User: The target is a VOC family protein from Planctomycetia, and the binder is a nanobody.

Target: MKKFAHYGAVSAEKKEGMFYLDSIKCWATDPSQDPNMIEYLYFEPDSPMIDLPVAKGGHIAYLVDDIDAKCADKKCFWPPMNVVPNIRIAFFTDENGVVTEYCQID

Starting nanobody: EVQLVESGGGLVQTGGSLRLSCTASGSISSFANIGWYRQVPGTQYELVAGIFSGDRIMYEDSVKGRFTISRDNAKNTLYLQMNSLKPEDTGMYYCAGYDKVSGEASWGQGTQVTVSS

Computed backbone of the complex, before any changes:
């Protein structure tokens, strides 16, 4: 299973209403509250992702049912790791140059 | 494409030490970040230690004070000194990074670390 989840956009600054993802040092909005399903992301200067493509431009995200299997043939610049205890995320650049997230919710 | 090759894994007793090496086939300085990831059997990947922009170093909490990451740009080699090893450190250790020049992630094949009690 692979289902569209959201489009991620990088914000130049922290915005009101963002929640904090401590493991990646990133402030985020809830895309389900956005009319276009956009997740706005502000990466702190010391984020482990700060120099990665996901912190420099937009990305498209999908919900997947087996992130390890789906990432097996990908060169992830961020391998499947927990962002919070029940959610794992991974990032790669697809064959067309599109920065892509797979997300598994347990 | 810059290739990364890990070495230095093996079997060691609790309290022992190992030094992992990761040799790049090209310039290691072209990486925006580079670090060590591990996959402990039955678990997800975790970032063990990494070198990020401005030579900022991050460690996973459970290895702070025991592990030291370092880089030798002249030898194109990344190191992980692992001291006071515990059985919980057992896993496959990968060297990986994002290469700014190629715009691609590079991953090594991994080196097995096994810590016996």
């Amino acid at each position: 299973m692979k289902k569209f989840a959201h489009y991620g956009a990088v914000s130049a600054e922290k915005k009101e209403g963002m929640f904090y993802l401590d493991s990646i040092k990133c402030w985020a909005t809830d895309p389900s509250q956005d009319p276009n399903m956009i997740e706005y992301l502000y990466f702190e200067p010391d984020s482990p992702m700060i120099d990665l493509p996901v912190a420099k431009g937009g990305h498209i995200a999908y919900l997947v049912d087996d992130i390890d299997a789906k990432c097996a043939d990908k060169k992830c610049f961020w391998p499947p790791m927990n962002v919070v205890p029940n959610i794992r995320i991974a990032f790669f650049t697809d064959e067309n140059g599109v920065v892509t997230e797979y997300c598994q919710i347990d | 494409e810059v290739q990364l090759v890990e070495s230095g894994g093996g079997l060691v007793q609790t309290g022992g030490s190992l030094r992992l090496s990761c040799t790049a086939s090209g310039s290691i300085s072209s990486f925006a970040n580079i670090g060590w990831y591990r996959q402990v059997p039955g678990t997800q990947y975790e970032l063990v230690a990494g070198i990020f922009s401005g030579d900022r170093i991050m460690y996973e909490d459970s290895v702070k004070g025991r592990f030291t990451i370092s880089r030798d740009n002249a030898k194109n080699t990344l190191y992980l000194q692992m001291n006071s090893l515990k059985p919980e450190d057992t896993g496959m250790y990968y060297c990986a990074g994002y290469d700014k020049v190629s715009g691609e992630a590079s991953w090594g094949q991994g080196t097995q670390v096994t810590v016996s009690s």

How does this design sit?

Expert: Every structure and outcome here is a prediction, with no binding measurement behind it. Numbering runs sequentially along each chain, without an antibody scheme.

In the binder's CDR2 loop, F52 and M58 rest on target P48, S53 hydrogen-bonds to target D51, and R56 bonds to the backbone of target D46 and S47. In CDR3, Y98 lies against target L52 and P53, and A105 against target F77. From the framework, Y37, Y45 and W107 meet target P79, while E1 forms a salt bridge with target K75.

User: Which direction does binding move with A105→S in the binder?

Expert: Nowhere; the prediction stays about flat, so alanine is kept. Serine touches target K75 instead of F77, and the binder shifts. Its N33 gains a hydrogen bond to the target's F77 backbone, while its E1 salt bridge is lost.

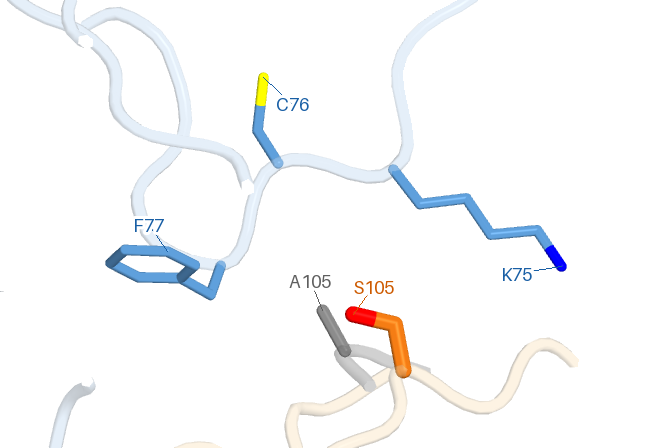
A105→S beside target K75, C76 and F77, with the old side chain gray, the new one orange and the target blue. Only one of the repeated predictions is pictured each time, with dashes for its possible hydrogen bonds; the text counts only contacts that most of the models share.

User: Would A105→W make the binder hold on more firmly?

Expert: No, far less firmly, as modelled. Alanine fits against target F77, but the tryptophan variant has no reliable pose, perhaps because the double ring is too bulky.

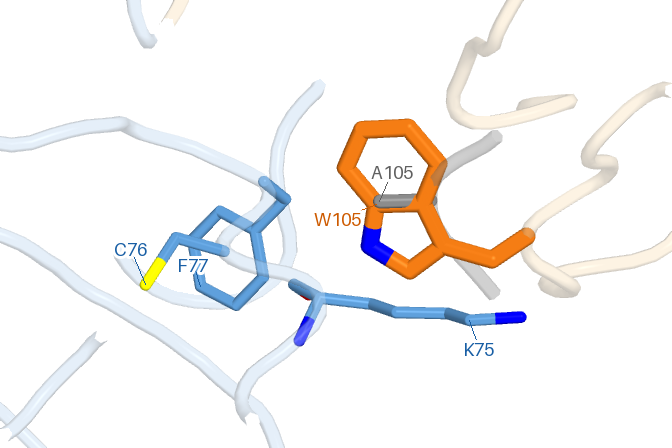
A105→W beside target K75, C76 and F77.

User: How does Y98→F change affinity?

Expert: Predicted affinity drops sharply. Tyrosine rests on target L52 and P53, and removing just its hydroxyl leaves the binder's placement uncertain. Those contacts don't explain why the hydroxyl matters.

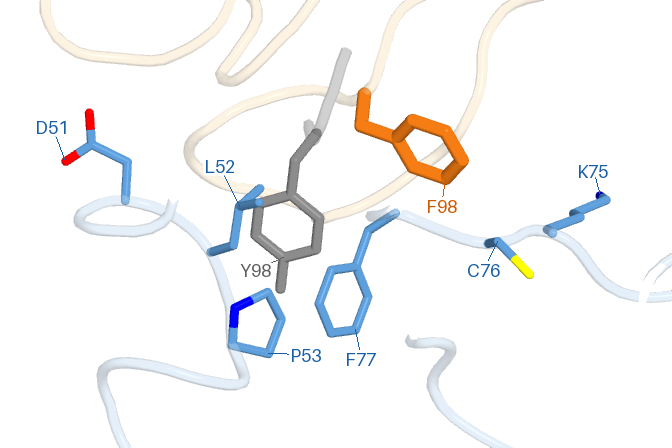
Y98→F near target D51, L52, P53 and F77.

User: Is N33→Q neutral for binding?

Expert: No, it is predicted to be very detrimental. N33, in CDR1, only grazes target P48, D51 and L52, yet glutamine gives no dependable pose. There may be little room for a longer amide.

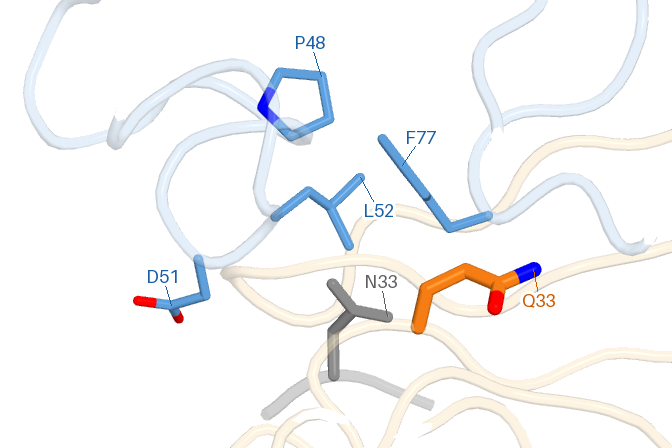
N33→Q near target P48, D51, L52 and F77.

User: Which way does binding move with Y98→K?

Expert: Steeply downward in the prediction, with no trustworthy pose. A flexible, charged chain probably substitutes poorly for a ring against nonpolar target L52 and P53.

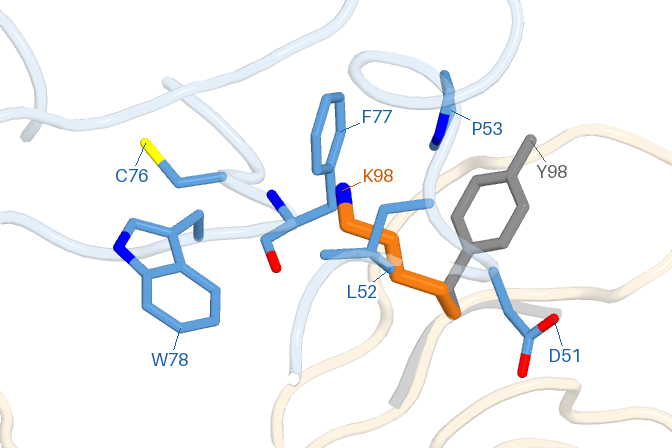
Y98→K laid onto the earlier pose, near target D51, L52 and P53.

User: Would M58→I give a firmer hold?

Expert: No, a weaker one is predicted. Methionine touches target P48, whereas isoleucine meets target M81 in a shifted pose lacking the binder's E1 salt bridge. The shorter, branched chain may lack the necessary reach.

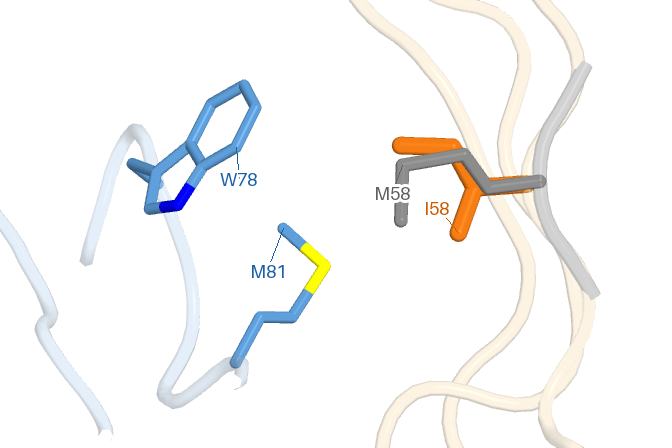
M58→I near target W78 and M81, with the old binder laid onto the new pose.

User: What does Y98→W do to affinity?

Expert: It greatly lowers computed affinity. Tyrosine's fit on target L52 and P53 gives way to an uncertain pose, so being aromatic seems insufficient here.

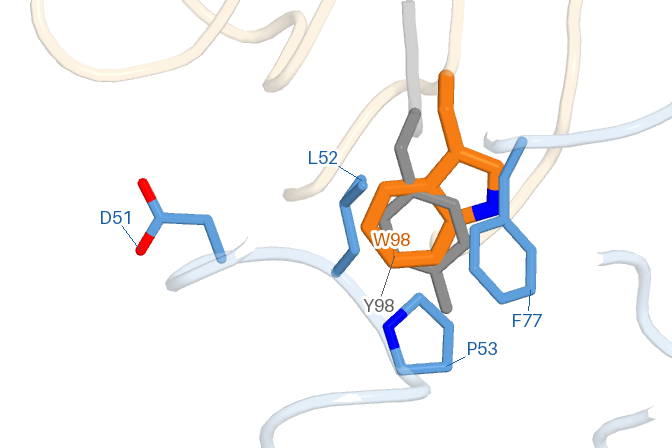
Y98→W near target D51, L52, P53 and F77.

User: Is R56→Y a neutral replacement?

Expert: No, it is detrimental to modelled binding. Tyrosine leans on target P48 as the binder shifts, but arginine's hydrogen bonds to the target's D46 and S47 backbone disappear. The new contact apparently doesn't repay that loss.

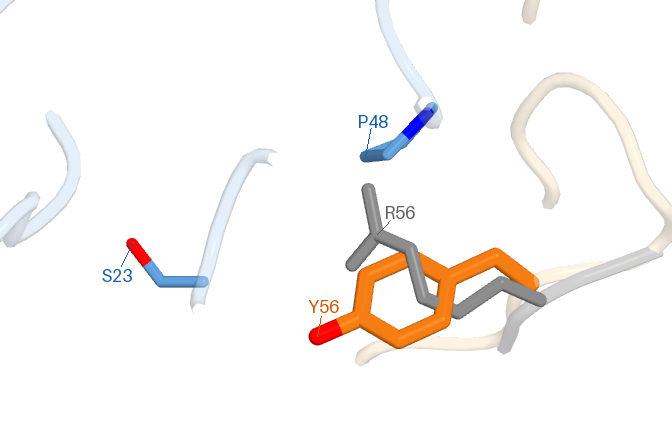
R56→Y near target S23 and P48, with the old binder laid onto the new pose.

User: Where does binding go with N33→G?

Expert: Far downward in the prediction, and the pose becomes unreliable. With both glycine and glutamine faring badly, asparagine may have a particular fit beside target P48, D51 and L52, or help shape its own loop.

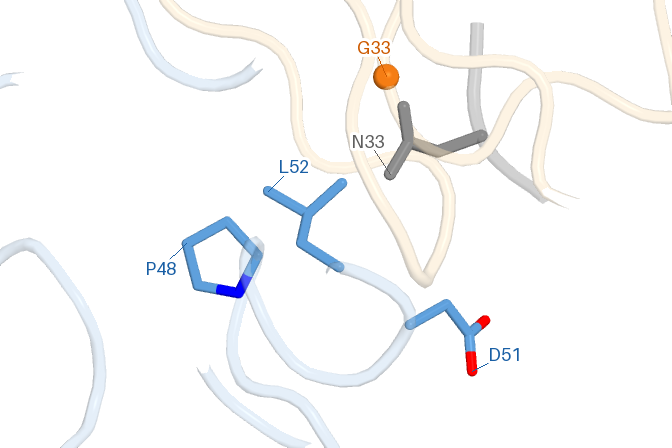
N33→G near target P48, D51 and L52.

User: Would the binder grip more tightly with Y98→I?

Expert: No, its expected grip is much looser, with no convincing pose. Isoleucine is hydrophobic, but target L52 and P53 seem to need more than that from a partner.

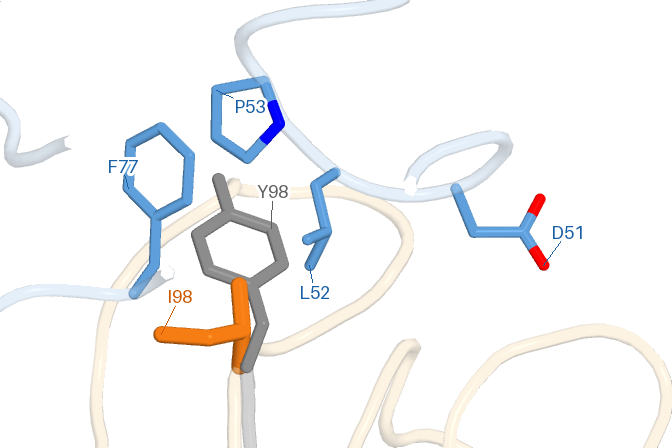
Y98→I near target D51, L52, P53 and F77.

User: How does S30→T change affinity?

Expert: It raises predicted affinity, and this design becomes the current lead. Neither side chain at this CDR1 position keeps contact with the target. Binder Q44 gains packing against target N82, but the contacts offer no direct explanation.

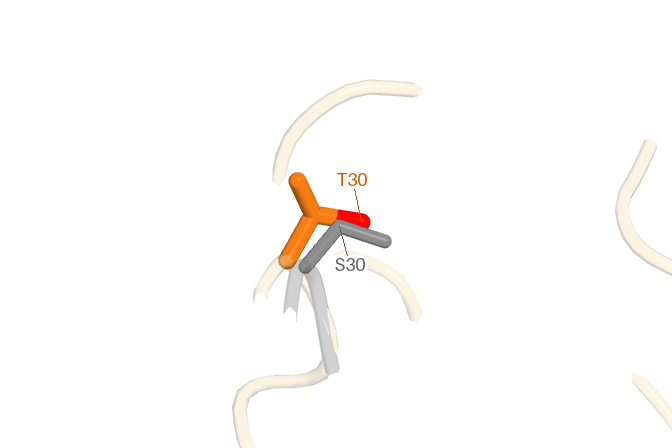
S30→T, with no target residue close enough to draw.

User: On that lead, is R56→Y neutral?

Expert: No, the computed loss is large. Tyrosine settles against target K25 and P48, again forfeiting the backbone bonds to target D46 and S47. The pose shifts, and binder Q44 loses its hold on target N82.

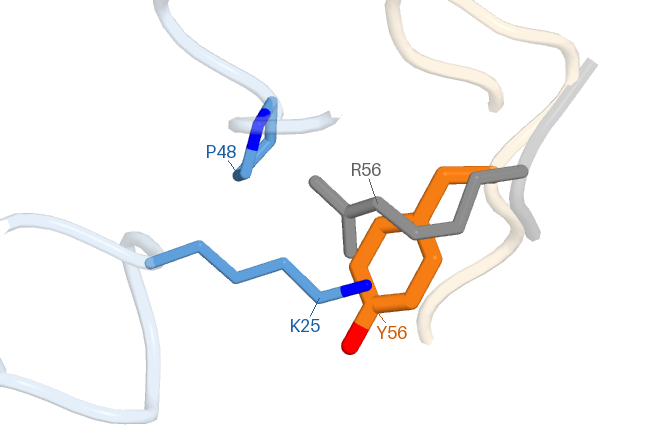
R56→Y near target K25 and P48, with the old binder laid onto the new pose.

User: Which direction does G54→N take binding?

Expert: Upward in the prediction, so it joins T30 in the current lead. Neither residue touches the target steadily at this step. Replacing flexible glycine might stiffen CDR2, though the contacts don't establish that.

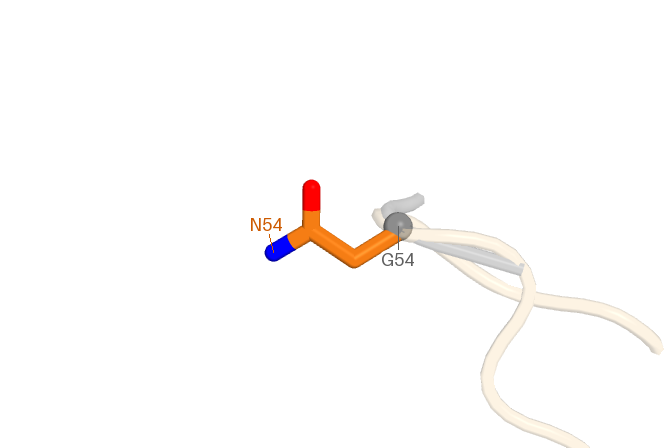
G54→N, with no target residue close enough to draw.

User: Would R56→I make the hold firmer?

Expert: No, it is modelled as less firm. Isoleucine touches target P48, but its side chain cannot replace arginine's bonds to target D46 and S47. The binder shifts, and its Q44 loses hydrogen bonds to target N82.

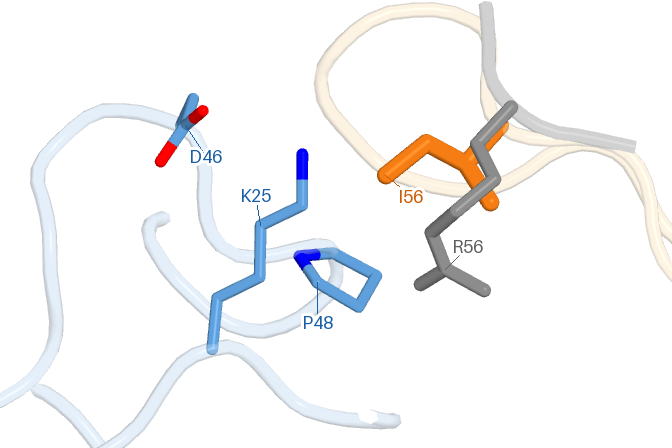
R56→I near target K25, D46 and P48, with the old binder laid onto the new pose.

User: How does A105→I affect affinity?

Expert: Predicted affinity rises, and the current lead takes on I105. Alanine reaches only target F77, while isoleucine spans K75, C76 and F77, plausibly adding nonpolar surface without tryptophan's bulk.

The binder also shifts: its N33 bonds to the target's F77 backbone and its L47 meets target P79, while its E1 salt bridge and Q44 bonds to target N82 go. Similar shifts accompany weaker variants, so the movement alone is unlikely to explain the gain.

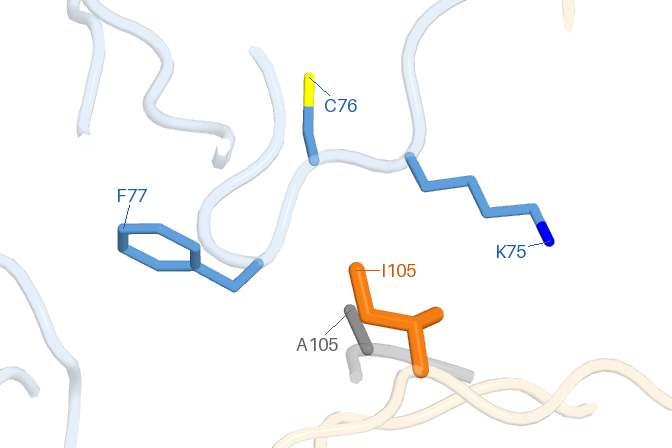
A105→I beside target K75, C76 and F77.

User: Is F52→L neutral as far as binding goes?

Expert: No, it is highly detrimental in the prediction. Binder F52 now covers target P48, W78 and M81, and leucine misses M81. Nearby, binder S53 trades its bond to target D51 for one to the P48 backbone, and binder N54 loses a bond to target S47. The ring may help seat all of CDR2.

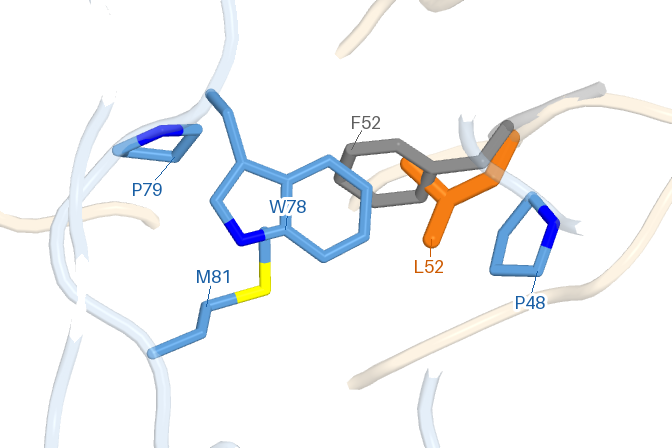
F52→L near target P48, W78, P79 and M81.

User: Which way does binding move with R56→I on the current lead?

Expert: Upward, as modelled, and I56 is carried forward. In the shifted pose, arginine lacks its earlier backbone bonds and sits near target K25, another positive charge. Isoleucine keeps the contacts with target K25 and P48, presumably without the repulsion. That would explain why the same replacement hurts before A105→I and helps afterward.

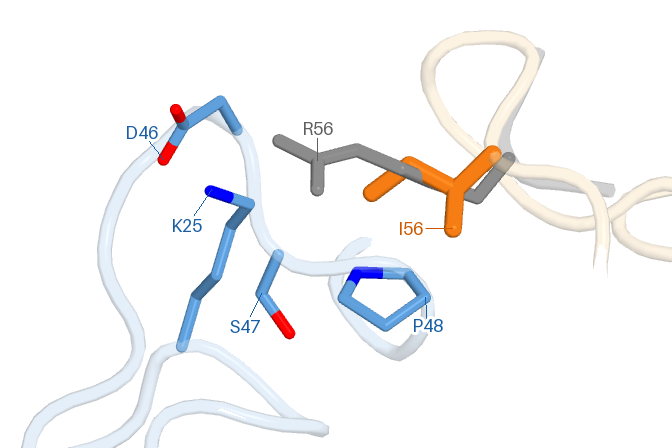
R56→I near target K25, D46, S47 and P48.

User: Would the binder hold more firmly with S53→Q?

Expert: No, the predicted hold is far weaker. Glutamine still bonds to target D51 but loses serine's backbone bond with target P48. Binder N54 also loses bonds to the target's P45 and S47 backbone, suggesting the longer chain pushes the loops apart.

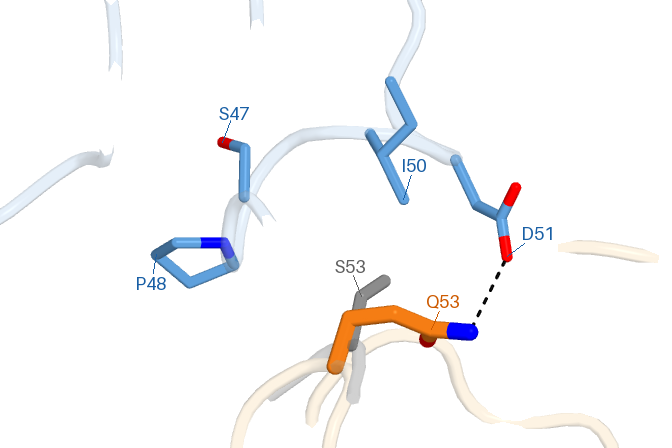
S53→Q near target S47, P48, I50 and D51.

User: How does F52→I change affinity?

Expert: Expected affinity falls steeply, and no reliable pose emerges. Like leucine, isoleucine probably cannot match the broad ring across target P48, W78 and M81.

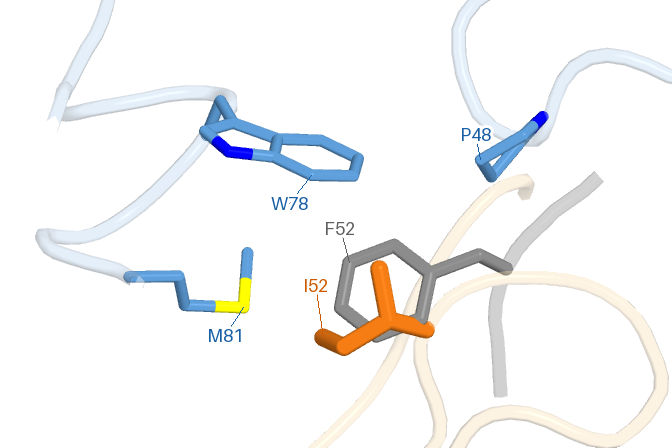
F52→I near target P48, W78 and M81.

User: Which design is best overall?

Expert: The one carrying S30→T, G54→N, A105→I and R56→I. It is predicted to bind far better than the start, with a confidently modelled interface.

Final nanobody: EVQLVESGGGLVQTGGSLRLSCTASGSISTFANIGWYRQVPGTQYELVAGIFSNDIIMYEDSVKGRFTISRDNAKNTLYLQMNSLKPEDTGMYYCAGYDKVSGEISWGQGTQVTVSS

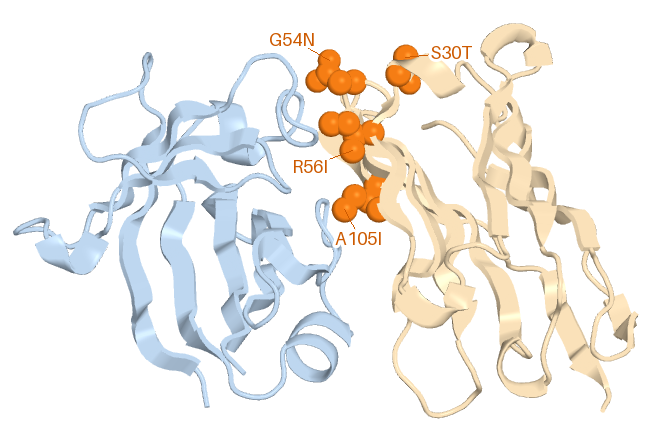
The final complex, with the target pale blue, the binder pale orange and the changed side chains as orange spheres.

User: What does this target want from a binder?

Expert: The predictions favor nonpolar cover for two neighboring stretches of the target. Binder F52 lays a ring across target P48, W78 and M81, with M58 alongside. Binder Y98 covers target L52, P53 and F77, and a medium-sized hydrophobic chain at binder 105 spans target K75 to F77.

They also favor short polar residues that bond to the target's backbone: binder N33 to F77, S53 to P48 and, in the final pose, N54 to P45, D46 and S47. Target D51 takes a hydrogen bond from binder S53 and a salt bridge from binder K100. Binder position 56 prefers arginine while it can reach the target's backbone, and isoleucine once it sits beside target K25. Threonine at binder 30 helps for no visible reason.

In the binder, the predictions argue against replacing Y98 or N33, exchanging the F52 ring for an aliphatic chain, or using glutamine at 53, tyrosine at 56, isoleucine at 58 or tryptophan at 105.